The target is a DUF306 domain-containing protein from Actinosynnema sp. ALI-1.44.

Target sequence: MRTHVMDGRVFVSTAVTKDGAPFALVPGSRVKLDFTRPGKLRLSADCNILGGDVDVSDGRITVSVMGMTLKGCSEELTAQDEWLAAVLTARPFWELSGPRLRISTDEVAIEFTEDVA

Starting minibinder sequence: RRTTVVLHYPGGDEESFREYVRRFAKENAKKLGVSEEELIDIIEDFYEEEIKEILERGEDFAFKVTSN

Backbone model:
């Protein structure tokens, strides 16, 4: 049974925009969205791993209950993890075209390319 | 309304971790708006890739759960 069009796929960020302008992640960081477990989303930027049960049916990504590891990392990386959590819990819109995924809120857009294995 | 709870496991083997998670879920699932089993599943989904390695090193572990 199919659950949604992103099911079984992994996406890695190629660009982040904040308030309409290019935004740089902490050096070495990339946002990764992992849909390989049915009905679940696992994600990261660098330090911690986040995730939960996911619904994508409204044109929005919804993770009503988000788990996150709390590894001790730099303040920069910790702030980035909290930023990623905030983006995803704001129920961002998504658009998928072939291997390209874009998610967006009023303030942030993240563009991804599918990571084929 | 956003609710956040933090699990802090002081370390131990897999059996004691699972017992700790069950107790955590019993105490916190209602305020997160999920069932105990759902909360256990959320936490245990991280076990194989993230939590197991930390426990094998004998380290304490912290995890945050946020509902929206």
């Amino acid at each position: 049974m199919r659950t949604h069009v992103m099911d079984g796929r992994v996406f890695v960020s190629t660009a982040v925009t904040k308030d309409g302008a290019p935004f740089a992640l902490v050096p070495g960081s990339r946002v990764k969205l992992d849909f390989t477990r049915p009905g679940k989303l696992r994600l990261s930027a660098d330090c911690n791993i986040l995730g939960g049960d996911v619904d994508v049916s409204d044109g929005r990504i919804t993770v009503s209950v988000m788990g996150m590891t709390l590894k001790g990392c730099s303040e920069e990386l910790t702030a980035q993890d909290e930023w990623l959590a905030a983006v995803l819990t704001a129920r961002p819109f998504w658009e998928l075209s072939g291997p390209r995924l874009r998610i967006s809120t009023d303030e942030v857009a993240i563009e991804f390319t599918e990571d084929v294995a | 309304r956003r609710t956040t709870v933090v699990l802090h496991y002081p370390g131990g083997d897999e059996e004691s971790f699972r017992e700790y998670v069950r107790r955590f879920a019993k105490e916190n699932a209602k305020k997160l708006g999920v069932s105990e089993e759902e909360l256990i599943d959320i936490i245990e989904d991280f076990y194989e890739e993230e939590i197991k390695e930390i426990l094998e090193r004998g380290e304490d572990f912290a995890f945050k759960v946020t509902s929206n």

All structures and outcomes here are computed predictions about the binding interface, not measurements.

## Step 1: position 50

Q: How does p.Glu50Arg, in the binder's third helix, compare with the starting design?

A: It ranks worse. Glu50 rests against target Ile49, whereas arginine finds no stable partner. The reversed charge may also suit this area poorly, since the target carries several basic residues around the site.

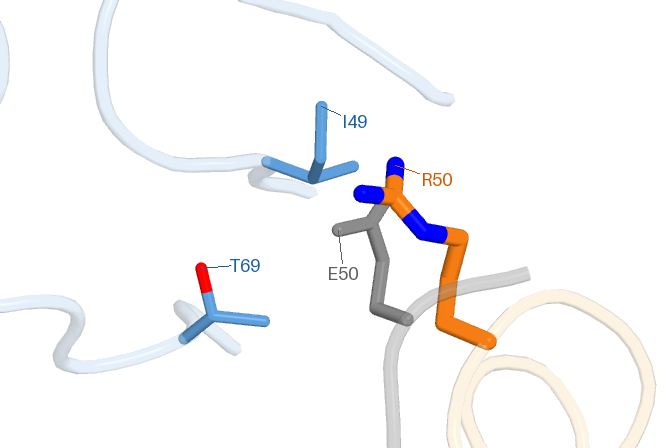
The p.Glu50Arg site beside target Ile49 and Thr69, with the old side chain gray, the new one orange and target residues blue. The close-ups each come from a single predicted structure, whose polar contacts are dashed; the text counts only contacts that most of the models share.

## Step 2: position 63

Q: What does p.Phe63Asp do in the binder's second strand?

A: It is predicted to be severely damaging. Phe63 covers target Gly67, Met68 and Thr69, while the aspartate variant cannot be placed reliably on the target. Burying a small, charged group against this strand is probably costly.

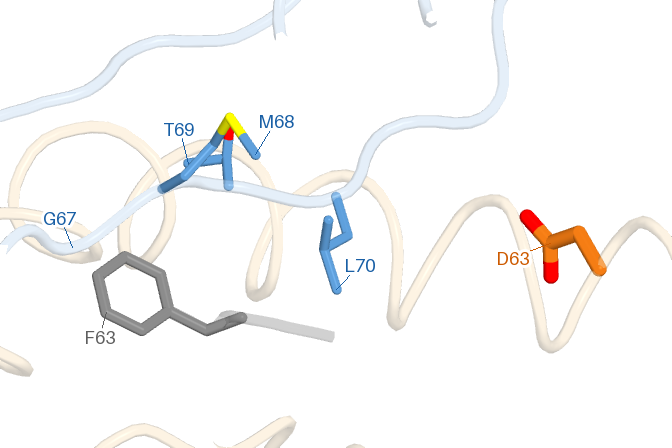
The p.Phe63Asp variant overlaid on the earlier design's pose, with target Gly67, Met68, Thr69 and Leu70.

## Step 3: positions 38 and 64

Q: How do p.Glu38Leu in the second helix and p.Lys64Leu in the second strand fare together?

A: They score below the incumbent, still the starting design. Lys64 hydrogen-bonds through its backbone to target Met68, lies against Leu70 and forms a salt bridge with Glu82; leucine only leans on Met68. Binder Asp45 also loses its backbone hydrogen bond to target Arg42. Leu38 merely grazes target Asp53, so position 64 is the likelier cause.

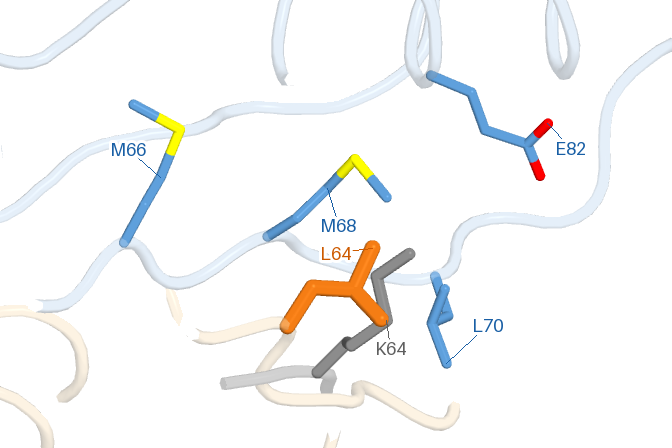
The p.Lys64Leu site with target Met66, Met68, Leu70 and Glu82.

## Step 4: positions 38 and 63

Q: What follows from combining p.Glu38Gln with p.Phe63Leu?

A: The pair ranks better and becomes the incumbent. Leucine covers target Gly67, Met68 and Thr69 as phenylalanine did, and position 38 has no lasting contact either way. Elsewhere, binder Ile42 settles against target Asp53, and binder Asn68 against target Thr89. Removing a negative charge near Asp53 may help, but this step cannot separate the mutations.

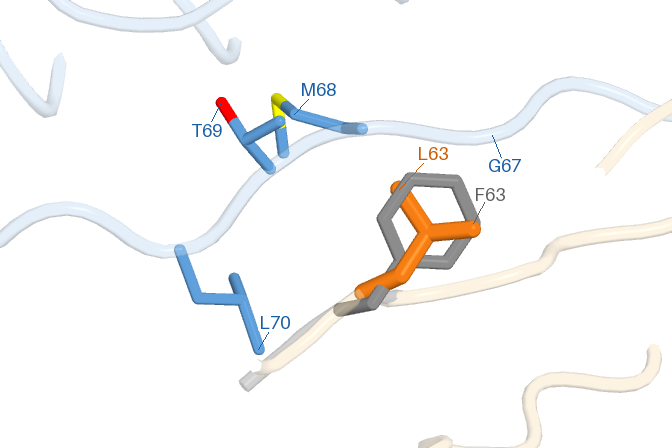
The p.Phe63Leu site with target Gly67, Met68, Thr69 and Leu70.

## Step 5: positions 49 and 61

Q: Where does a design with p.Glu49Arg in the third helix and p.Phe61Trp in the second strand land?

A: About level with the incumbent, which stays. Glu49's salt bridge with target Arg42 gives way to neighboring positive charges, and Trp61 loses phenylalanine's faint contact with target Thr69. Binder Asp45 also drops a backbone hydrogen bond to target Arg37. The contacts do not explain why these losses are tolerated.

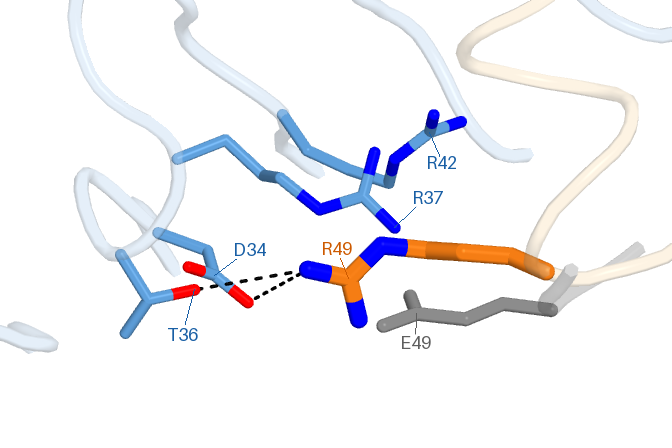
The p.Glu49Arg site with target Asp34, Thr36, Arg37 and Arg42.

## Step 6: positions 50 and 64

Q: What is the predicted effect of p.Glu50Asp with p.Lys64Tyr?

A: The combination is damaging. Aspartate keeps the charge but no longer touches target Ile49, perhaps because it is shorter. Tyr64 preserves the backbone bond to target Met68 and the contact with Leu70, but carries no positive charge. Binder Asn68 also slips off target Thr89. Either mutation could be responsible.

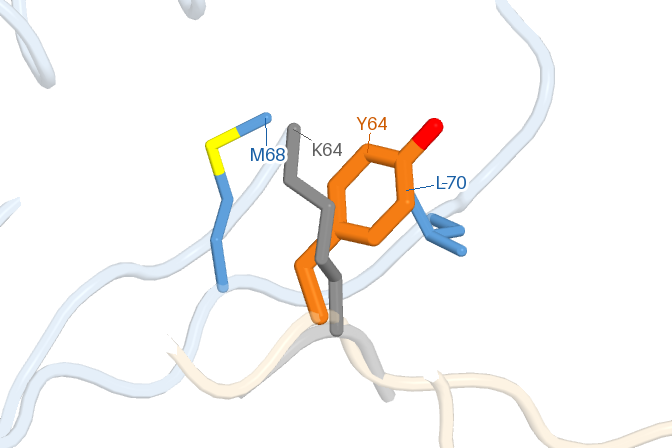
The p.Lys64Tyr site with target Met68 and Leu70.

## Step 7: positions 48 and 63

Q: How does the binder rank with p.Glu48Asp, in the third helix, and p.Leu63Asn?

A: Below the incumbent. Asn63 still meets target Met68 and Thr69 but leaves Gly67. This happens alongside gains: Asp48 trades a glancing contact with target Arg37 for a salt bridge with Arg42, binder Glu50 pairs with target Lys71, and binder Lys64 rests on target Met68. A small polar residue at 63 plausibly costs more than these return.

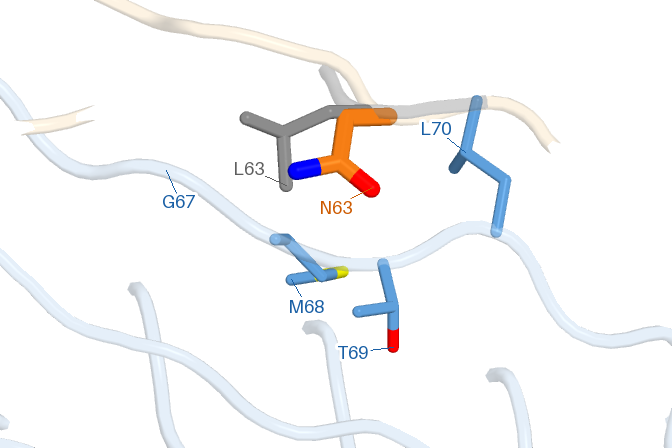
The p.Leu63Asn site with target Gly67, Met68, Thr69 and Leu70.

## Step 8: position 63

Q: What happens when p.Leu63Phe alone restores the original residue?

A: The ranking is essentially unchanged, and leucine stays. Both hydrophobic side chains cover target Gly67, Met68 and Thr69, although binder Ile42 now loses touch with target Asp53. Since this variant retains Gln38, the result hints that glutamine contributed to the gain in step 4.

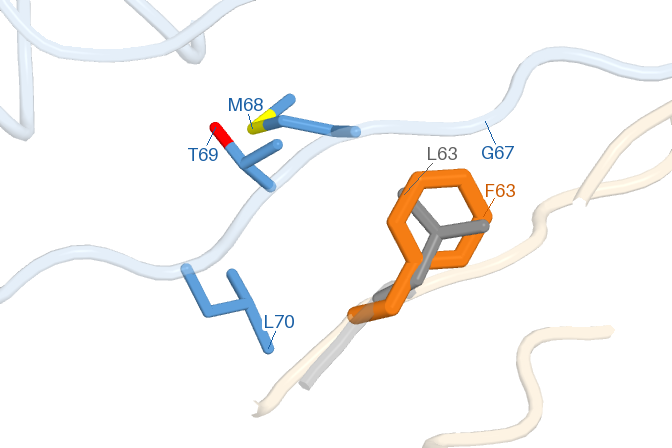
The p.Leu63Phe site with target Gly67, Met68, Thr69 and Leu70.

## Step 9: positions 34 and 62

Q: How do p.Val34Thr in a loop and p.Ala62Ser in the second strand affect the design?

A: They are predicted to be tolerated, without displacing the incumbent. Thr34 lies against target Val65 as valine did, and Ser62 keeps alanine's backbone bond and packing with target Leu70. Binder Asn68 swaps packing against target Thr89 for a hydrogen bond to its backbone. Both mutated sites appear to accept a small hydroxyl-bearing residue.

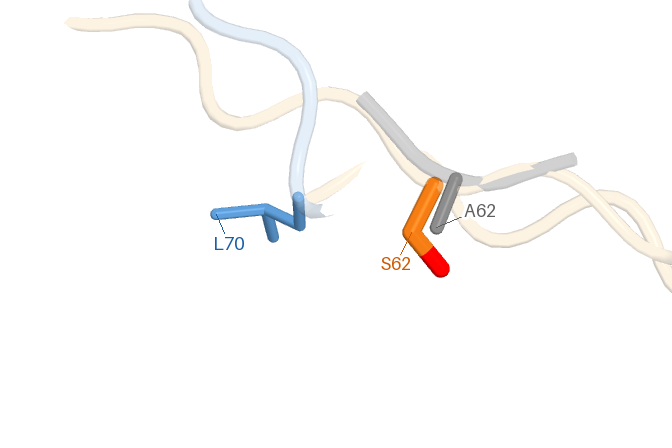
The p.Ala62Ser site with target Leu70.

## Step 10: positions 62 and 64

Q: What comes of pairing p.Ala62Tyr with p.Lys64Arg?

A: The pair is predicted to be advantageous, and both mutations are carried forward. The backbone bonds to target Leu70 and Met68 persist, and both residues still touch Leu70, though binder Asn68 loses its packing against target Thr89. Arg64 forms a salt bridge with target Glu82, which lysine lacked in the outgoing incumbent. Arginine's reach and tyrosine's broader surface may both help.

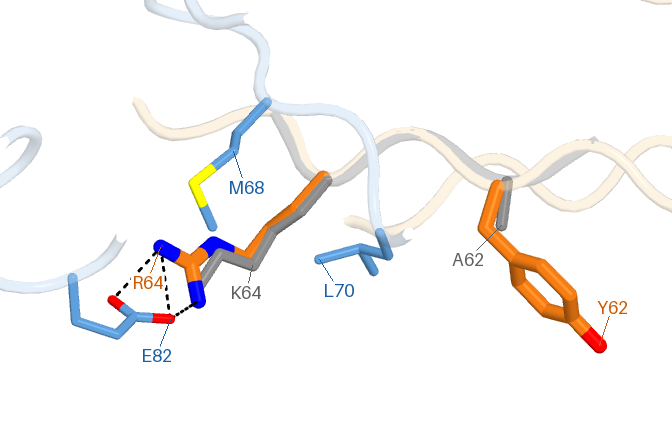
The p.Lys64Arg and p.Ala62Tyr sites with target Met68, Leu70 and Glu82.

## Step 11: positions 50 and 64

Q: How does p.Glu50Tyr with p.Arg64Lys compare with the incumbent?

A: It ranks worse. Tyr50 lies against target Arg42 and Ile49 but gives up glutamate's salt bridge with Lys71. Lys64 keeps arginine's contacts, including target Glu82, and binder Asp45 gains a salt bridge with target Lys40. Losing Glu50 is the more visible explanation, though lysine may contribute.

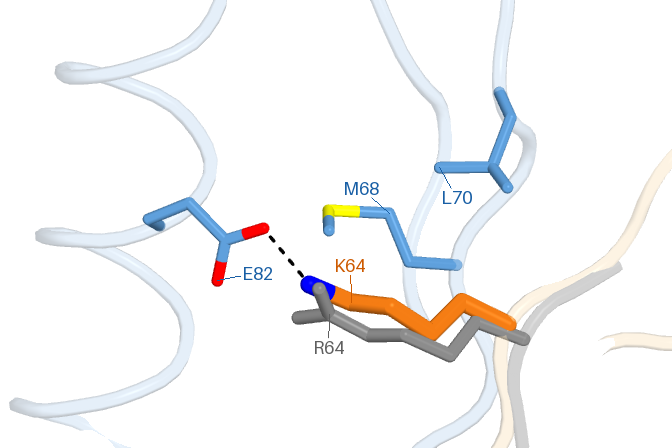
The p.Arg64Lys site with target Met68, Leu70 and Glu82.

## Step 12: positions 62 and 63

Q: What is the outcome of p.Tyr62Phe together with p.Leu63Tyr?

A: The variant scores below the incumbent. Phe62 keeps its contacts with target Leu70, and Tyr63 still covers target Gly67, Met68 and Thr69, but binder Phe46 loses Gly67. Because phenylalanine is tolerated at 63, tyrosine's added hydroxyl may crowd this shared patch, although the mutation at 62 cannot be excluded.

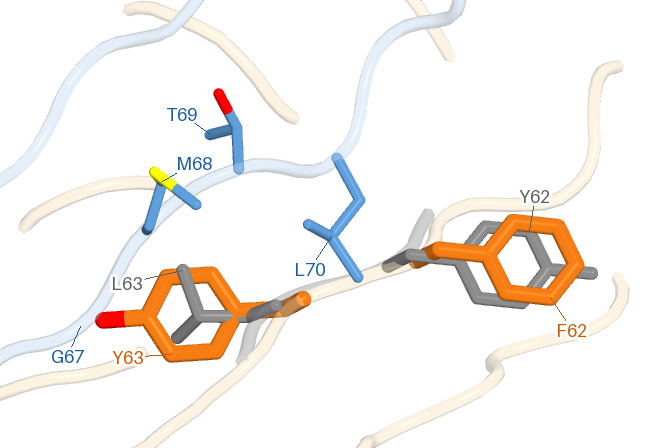
The p.Leu63Tyr and p.Tyr62Phe sites with target Gly67, Met68, Thr69 and Leu70.

## Step 13: positions 2 and 64

Q: How does the design respond to p.Arg2Leu, near its N-terminus, and p.Arg64Trp?

A: It ranks far worse. Position 2 only brushes target Thr89 before and after. Trp64 keeps the backbone bond and nestles against target Met68 and Leu70, but cannot form the salt bridge with Glu82. Binder Glu49 gains a salt bridge with target Arg37, and binder Asn68 a hydrogen bond to target Thr89. Lost charge pairing at 64 probably matters, though the contacts do not explain so large a drop.

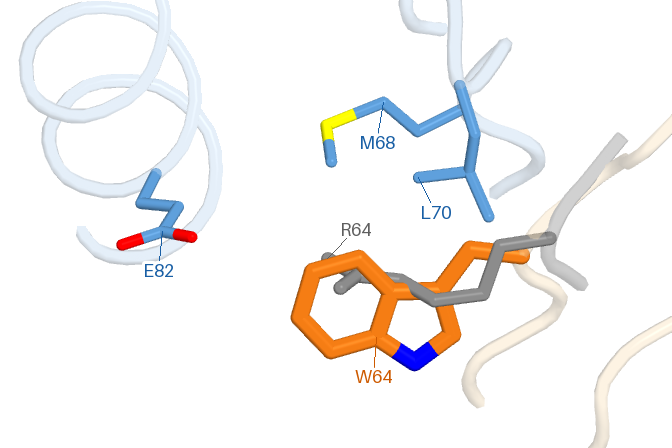
The p.Arg64Trp site with target Met68, Leu70 and Glu82.

## Step 14: positions 48 and 68

Q: What do p.Glu48Asn and p.Asn68Gln, at the binder's C-terminus, do to the ranking?

A: They leave it about the same and are not kept. Gln68 retains the backbone bond to target Ser64, adds packing against Ser64 and Thr89, and hydrogen-bonds to Thr89. Position 48 shifts its faint contact from target Arg37 to Arg42 and Ile49, while binder Glu50 leaves Ile49. Gains and losses may cancel.

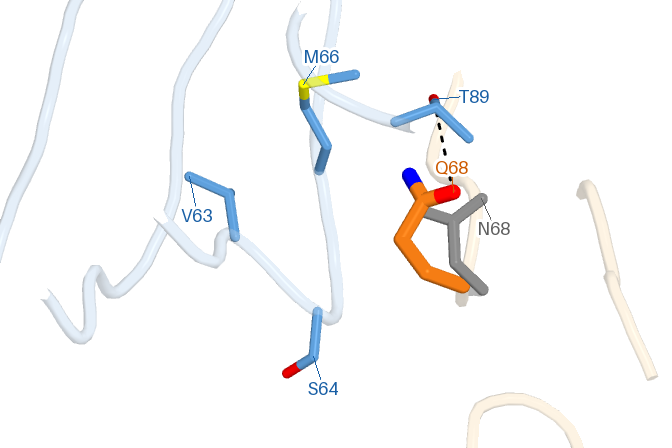
The p.Asn68Gln site with target Val63, Ser64, Met66 and Thr89.

## Step 15: positions 45 and 62

Q: How does p.Asp45Gly, in the second helix, fare alongside p.Tyr62Trp?

A: The pair scores on a par with the incumbent, which stays. Asp45 lies against target Arg37 and Lys40 and forms a salt bridge with Arg37. Glycine instead makes backbone hydrogen bonds to Arg37 and Arg42, which may compensate. Trp62 reproduces tyrosine's contacts with target Leu70.

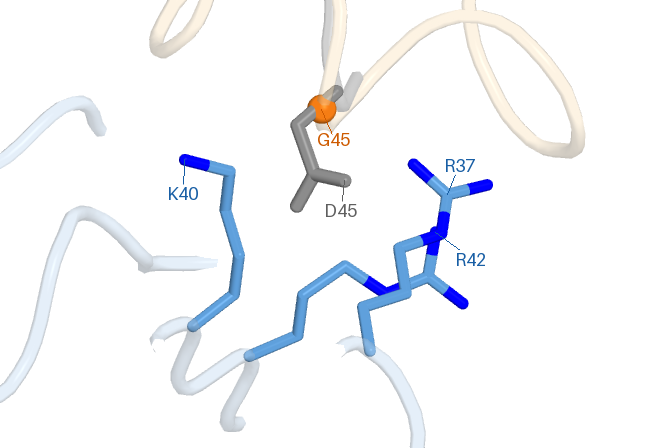
The p.Asp45Gly site with target Arg37, Lys40 and Arg42.

## Step 16: position 47

Q: What does p.Tyr47Pro do in the loop between the binder's second and third helices?

A: It scores above the incumbent and replaces it. Tyrosine has no persistent target contact, whereas proline fits against target Arg42 and Ile49. As the sole mutation, it earns the credit; its compact nonpolar ring probably adds packing and may stiffen the loop.

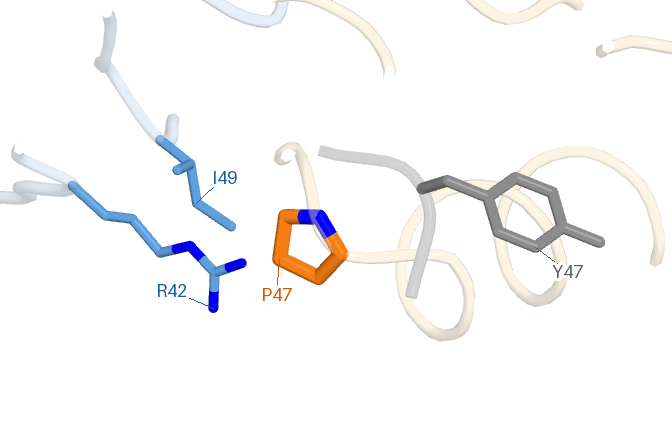
The p.Tyr47Pro site with target Arg42 and Ile49.

## The resulting design

The best design overall carries p.Glu38Gln, p.Tyr47Pro, p.Ala62Tyr, p.Phe63Leu and p.Lys64Arg. It ranks far better than the start, and its interface is predicted with confidence.

Final sequence: RRTTVVLHYPGGDEESFREYVRRFAKENAKKLGVSEEQLIDIIEDFPEEEIKEILERGEDFYLRVTSN

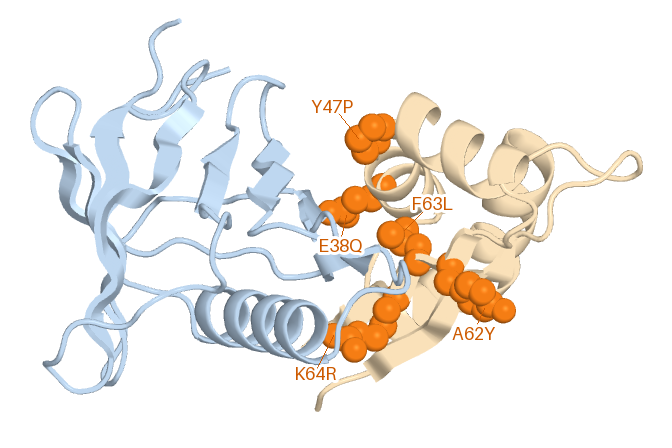
The final complex, with the target pale blue, the binder pale orange and side chains that differ from the start as orange spheres.

## What this target wants

The predictions favor a binder whose positions 62, 64, 66 and 68 pair through the backbone with target Leu70, Met68, Met66 and Ser64. Position 63 suits leucine or phenylalanine, while 64 suits a long, positive side chain that reaches target Glu82. Position 62 accepts varied sizes.

Beside this strand, binder Phe46 covers target Ile49, Leu50, Gly51, Gly67 and Thr69, and binder Val34 and Ile42 meet target Val65. The predictions favor proline at 47 and glutamate at 50, which touches target Ile49 and pairs with Lys71. Neutral Gln38 hydrogen-bonds to target Asp53 in the final model. Binder Asp41 and Asp45 pair with target Lys40 and Arg37, though the charge at 45 appears dispensable.

The predictions disfavor aspartate, asparagine or tyrosine at 63, uncharged residues at 64, and replacing Glu50, with the caution that most of these were tested alongside another mutation.